Designing a minibinder against a DUF7723 protein

The target is a DUF7723 domain-containing protein from Eubacteriales.

Target sequence: MQLDIKDVADAADMIINGYAYTQEGKYIRILNLNRPNHAAVIYDDKIVETNMDDIENQIVLDYYLNNKQFMED

Starting binder: MLEVTFDFVLDAVGGKLPLEIVRRQTKEVLKYGGTIVFKKPKKKIKGKIKTVARAIIQSKDEDEKLLYNVAEEMKKIAKEILKRLQ

This is the structural model for those sequences.
């Protein structure tokens, strides 16, 4: 089944600078909506899975840490 | 350094985050080194789920005209796209 980035964006809890953040239990899934093969997972405020480089990982983690209050509506 | 926050509601899309709006508004904010956050409220507001977007723009020169222009362009992008989605 193909990934539909429109569906990912529609289901996201927040989107920061083109990155969709979706809460799945204790995990946060991250997808780059402009490069949809770039993804990561956050657990306990740390990236625990990723196919991205260290620079992009730090960027998306910083985005999350600075804005995680919007996930906690 | 001046940091300005814009909040607006994308009422016409029923609480969804339309990808085209996300991409174009993000591109506009990135021109100025800013951050834009799109967030869905978890609770309905007056019986509707609404999308809230927040743009944070940082300016060294405290250029109020620049900040006004960014806000106006964000509104134009949303209106244009919502018309095409109808």

All structures and binding outcomes here are computer predictions, not measurements.

1. The starting binder, our first reference, receives V37L+K42N. On its second strand, V37 rests against target I16 and F70; on its third, K42 contacts target D73. Predicted affinity is much lower, and no reliable binding arrangement emerges. Leucine may fit poorly in valine's space, though either change could be responsible.

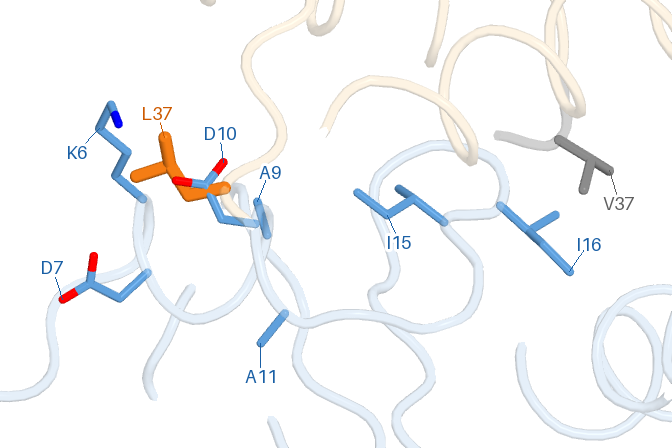
V37L overlaid on the earlier pose, with the old side chain gray, the new one orange and target residues, including I15 and I16, blue. In every panel, a dashed line is a polar contact in that particular model; only those that persist from model to model count as bonds in the text.

2. V22L+T35M alters a first-helix residue touching target I15 and a second-strand residue touching target N17. Computed binding goes down sharply. The binder's placement becomes uncertain, perhaps because the longer side chains crowd the target's strand.

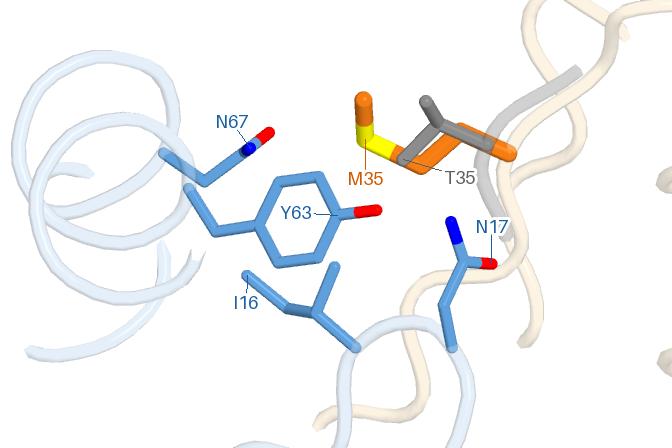
T35M beside target I16, N17, Y63 and N67.

3. In T35I+R54K, the threonine beside target N17 changes along with a fourth-strand arginine lying against target F70. The pair is predicted to be very damaging. No trustworthy contacts remain to explain why, although threonine's hydroxyl or arginine's flat tip might matter.

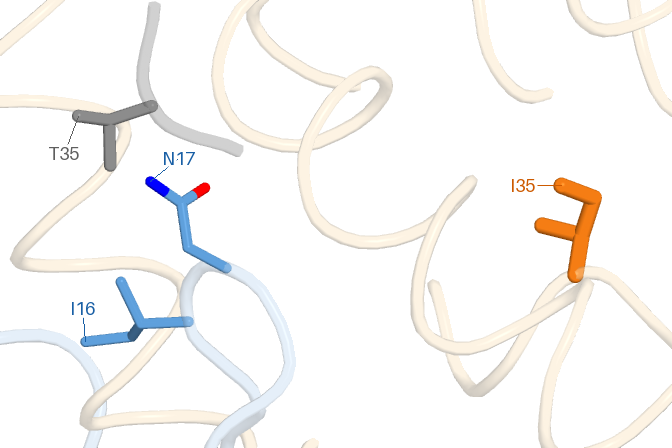
T35I superimposed on the earlier pose, near target I16 and N17.

4. K16I+K42A replaces a loop lysine touching target D10 and the lysine whose backbone hydrogen-bonds to target D73. This is computed to be strongly unfavorable, with no convincing complex. Removing positive charges plausibly weakens attraction to these acidic residues.

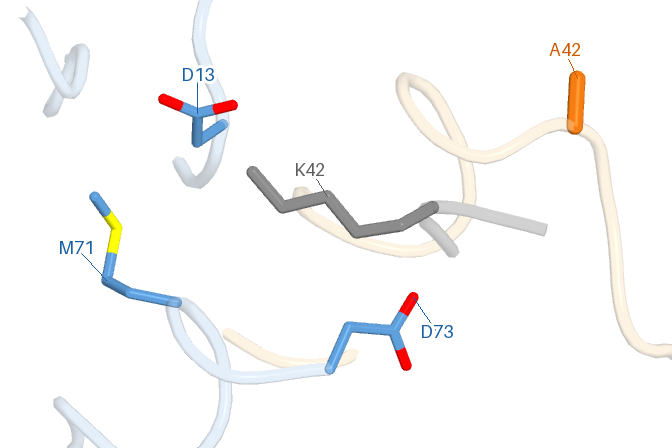
K42A laid over the earlier pose, with target D13, M71 and D73.

5. V37F+P41N swaps the valine against target I16 and F70, plus a loop proline that grazes target D73. Predicted affinity is far lower, and the binding geometry is unresolved. The ring may be too bulky, or the loop too flexible without proline.

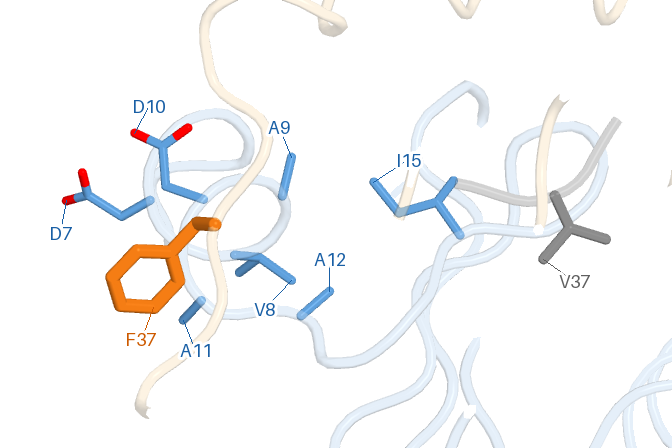
V37F overlaid on the earlier pose, near target A9, D10 and I15.

6. R23H+R54Q changes two arginines. R23, in the first helix, hydrogen-bonds to target N34 and the backbone of target L33, while R54 meets target F70. The combination is predicted to diminish binding greatly. Without a dependable structure, the cause stays open.

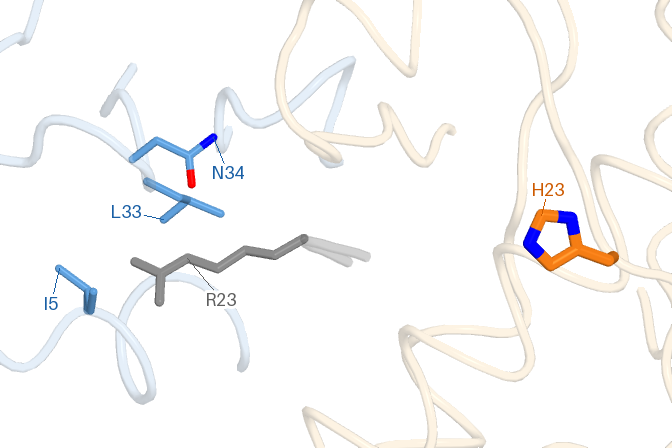
R23H placed on the earlier pose, with target I5, L33 and N34.

7. L30P+F38D involves a first-helix leucine that brushes target N17 and a second-strand phenylalanine that meets target I15 through both backbone and side chain. Computed binding goes down steeply, leaving no credible pose. Proline could disrupt the helix, and aspartate probably suits the nonpolar I15 surface poorly.

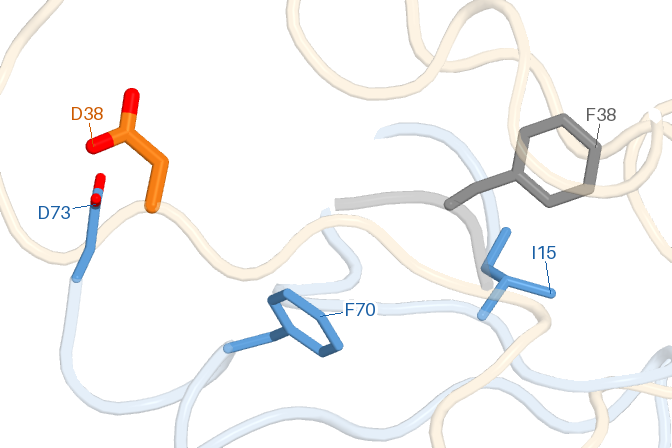
F38D superimposed on the earlier pose, with target I15, F70 and D73.

8. Next comes L19G+K39L. First-helix L19 touches target I5, while second-strand K39 lies against target F70 and forms a salt bridge with target D73. Predicted affinity is lower. The new contacts are uncertain, but losing a hydrophobic side chain and a charge pair could both contribute.

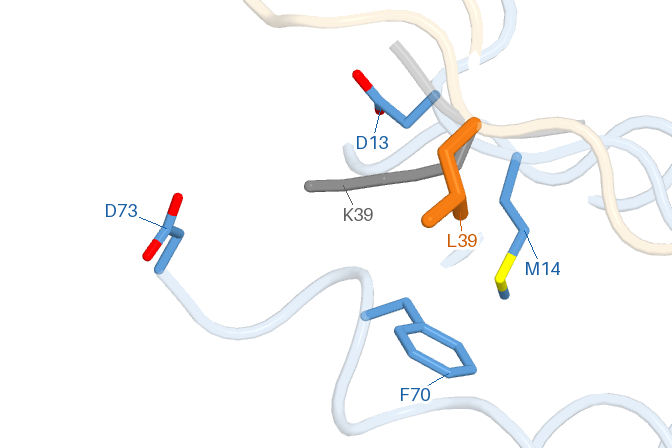
K39L among target D13, M14, F70 and D73.

9. L17H+V37L changes a loop leucine touching target I15 and the valine beside target I16 and F70. The result is computed to be highly unfavorable, and the binder cannot be placed reliably. Polar histidine may suit I15 poorly, while V37L is a suspect shared with step 1.

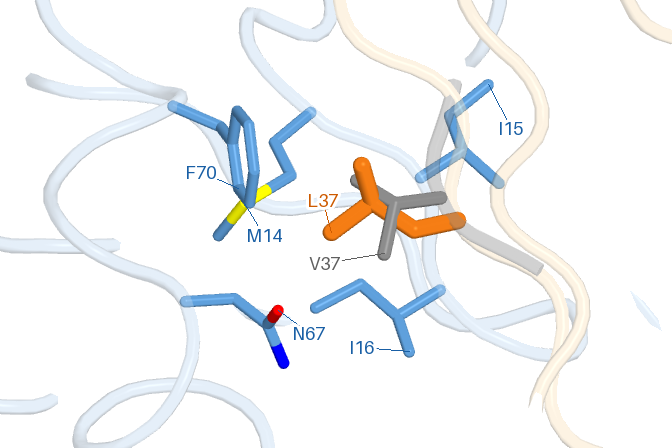
V37L beside target M14, I16 and F70.

10. V37L+K42M revisits the valine against target I16 and F70 and the lysine at target D73. Predicted affinity is much lower, with no clear arrangement. V37L has now fared badly with different partners, which suggests a poor fit without isolating it.

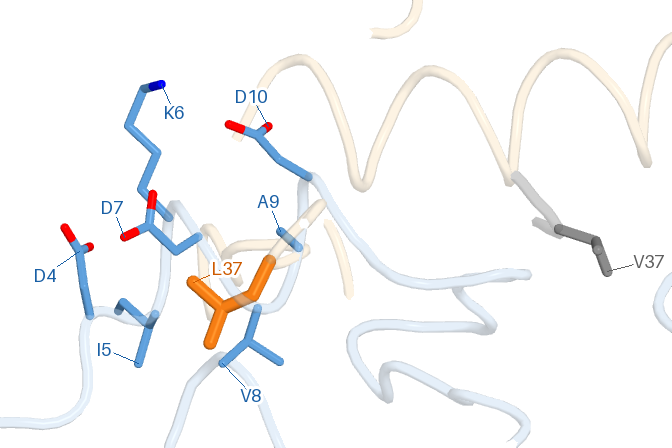
V37L laid over the earlier pose, alongside target D4 through D10.

11. V37F+R54W puts aromatic rings at two strand positions that both contact target F70. The pair is predicted to be severely damaging. No reliable complex forms, possibly because the space around F70 cannot accommodate such bulk.

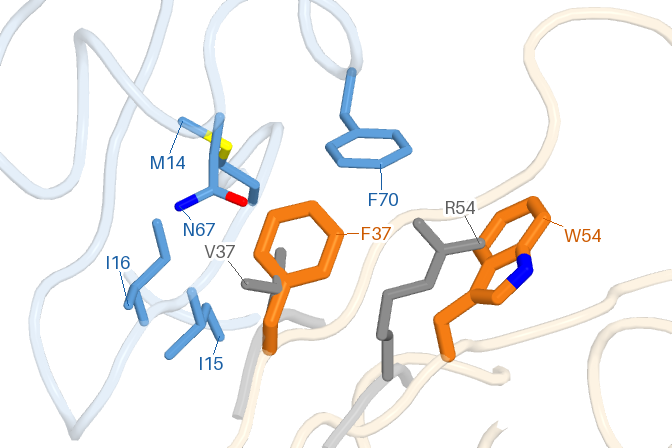
V37F+R54W with target M14, I16, N67 and F70.

12. I36N+K40Y alters second-strand I36, whose backbone bonds to target N17, and loop K40, which hydrogen-bonds to the target backbone at D10 and D13. Computed binding goes down, and the pose is doubtful. Asparagine may support a strand less well than isoleucine, and tyrosine may not reproduce lysine's bonding.

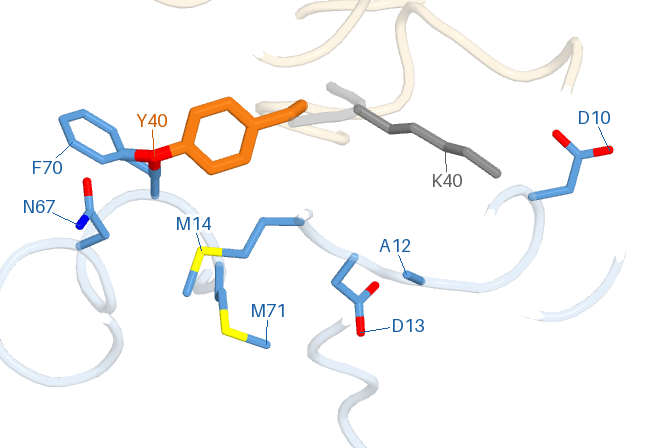
K40Y near target D10, D13 and M14.

13. Still on the starting binder, K16R+L30M changes the loop lysine against target D10 and the helix leucine skimming target N17. This is predicted to boost binding greatly and becomes the reference. R16 forms salt bridges with target D7 and D10, while M30 settles against N17. Binder L17 gains a backbone hydrogen bond to D10 and binder K40 a salt bridge to it, though K40 loses its backbone pairing with target D13. Arginine's broad charged tip likely suits the neighboring acids, and flexible methionine may reach N17 better, but their contributions cannot be separated.

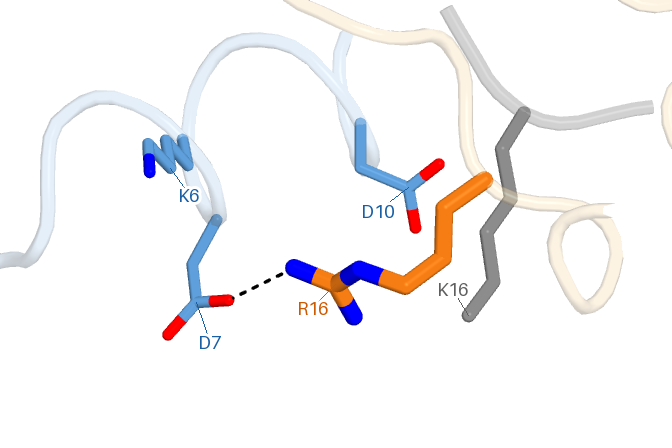
K16R with target K6, D7 and D10.

14. V37T+Q58F replaces the valine now touching target M14, I16 and F70, and a fourth-strand glutamine hydrogen-bonded to target N67. Predicted affinity is far lower than the new reference's. T37 bonds to N67 but leaves M14, and F58 finds no lasting contact. The new bond may not repay losing glutamine's and putting a hydroxyl in a greasy patch.

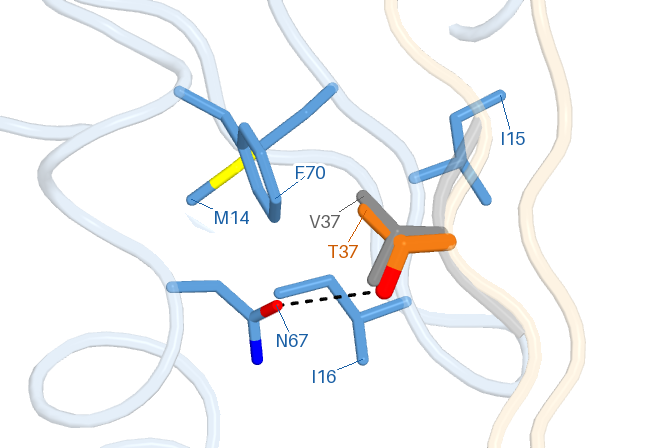
V37T among target M14, I16, N67 and F70.

15. L17K+K39H changes the loop residue whose backbone bonds to target D10 and the strand lysine that touches target F70 and bonds to its backbone. Computed binding goes down markedly. H39 contacts target M14 and F70 without that bond, K17 disengages, and binder R16 loses its salt bridges. Disturbing the loop's hold on the acidic patch is one likely cost.

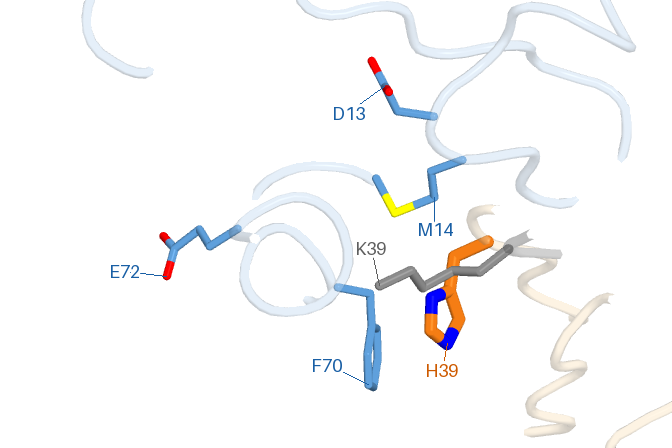
K39H near target M14, F70 and E72.

16. I36M+K40N swaps the isoleucine paired through its backbone with target N17 and the lysine bonded to target D10. The changes are computed to be very unfavorable. M36 keeps the backbone bonds, but N40 abandons D10 and only brushes target D13, and binder G34 loses its bond to N17. Asparagine probably lacks the reach and charge needed at 40.

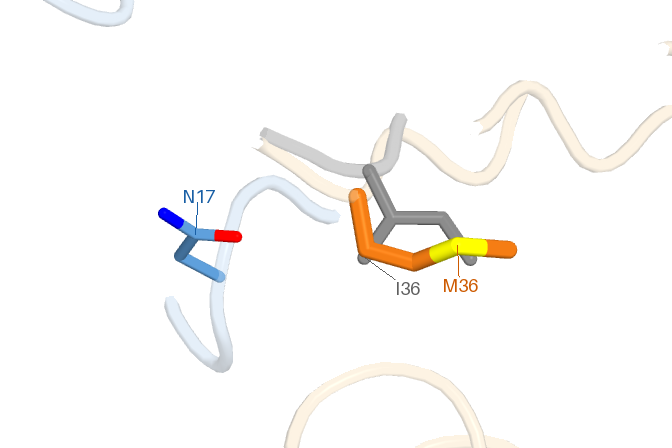
I36M beside target N17.

17. R23L+D61S replaces the helix arginine hydrogen-bonded to target L33 and N34, and a loop aspartate with no persistent target contact. The pair is predicted to be advantageous and is carried forward as the reference. L23 only grazes those residues, S61 stays uninvolved, and binder V37 loses touch with target M14 and F70. The contacts do not explain the gain, but R23's bonds appear dispensable here.

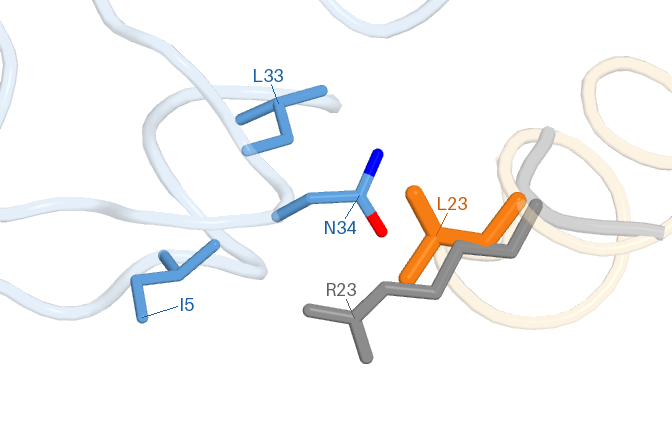
R23L with target I5, L33 and N34.

18. R16Y+V37A changes the arginine bridging target D7 and D10 and the valine resting on target I16. Predicted affinity is much lower, and no dependable pose remains. Tyrosine cannot form those salt bridges, and alanine may be too small to cover I16.

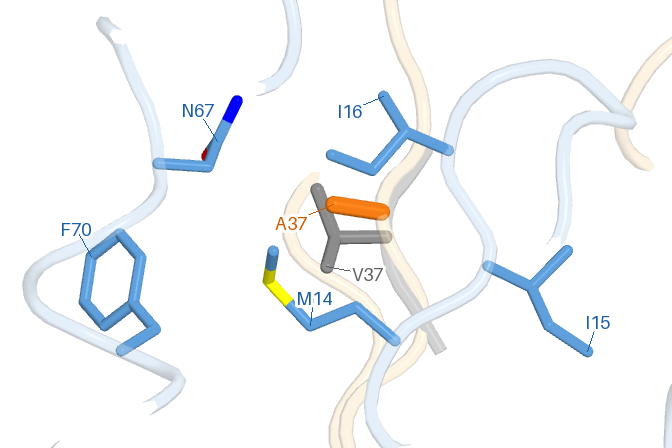
V37A near target M14, I16 and F70.

19. I36P+K39Y alters the strand isoleucine bonded to target N17 and the lysine now bonded to the target backbone at F70 and D73. This is predicted to diminish binding substantially. P36 touches N17 and keeps the backbone pairing but loses its additional hydrogen bond, plausibly because proline has no amide hydrogen. Y39 lies against target M14 and F70 without lysine's bonds, which may add to the cost.

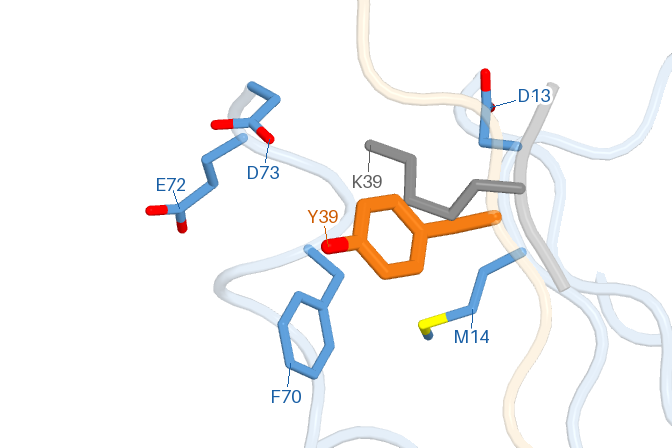
K39Y among target M14, F70 and D73.

The best design comes from step 17 and carries K16R+R23L+L30M+D61S, with a confidently modelled interface and much higher predicted affinity than the start.

Final binder: MLEVTFDFVLDAVGGRLPLEIVLRQTKEVMKYGGTIVFKKPKKKIKGKIKTVARAIIQSKSEDEKLLYNVAEEMKKIAKEILKRLQ

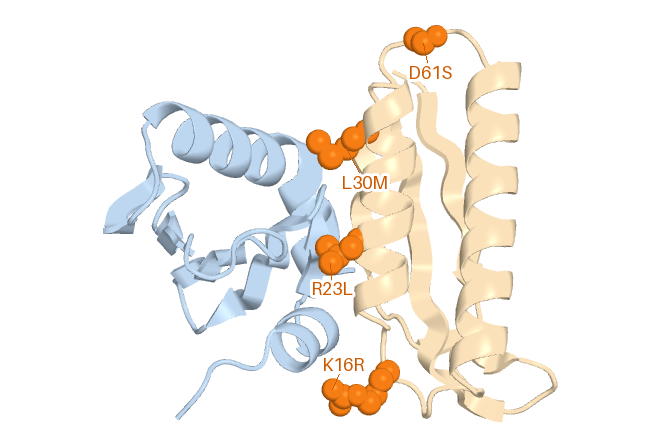
The final complex, with the target pale blue, the binder pale orange and side chains that differ from the start as orange spheres.

The predictions favor a binder that pairs a strand with the target's backbone, joining binder I36 and F38 to target N17 and I15. Hydrophobic side chains surround this pairing: binder V22 and F38 cover target I15, V37 meets target I16, and L19 reaches target I5 and L33. Compact valine looks best at 37, since larger, smaller and polar replacements all fare worse, though always alongside another change. Binder T26, M30 and T35 offer uncharged contacts around target N17.

They also favor long, positive side chains on either side of the pairing: arginine at binder position 16 for target D7 and D10, lysine at 40 for D10, and lysine at 39 for the target backbone at F70 and D73. Binder Q58 adds a hydrogen bond to target N67. The things to avoid appear to be removing those charges, crowding target F70 with aromatic rings, and putting proline into the binder's contacting helix or strand.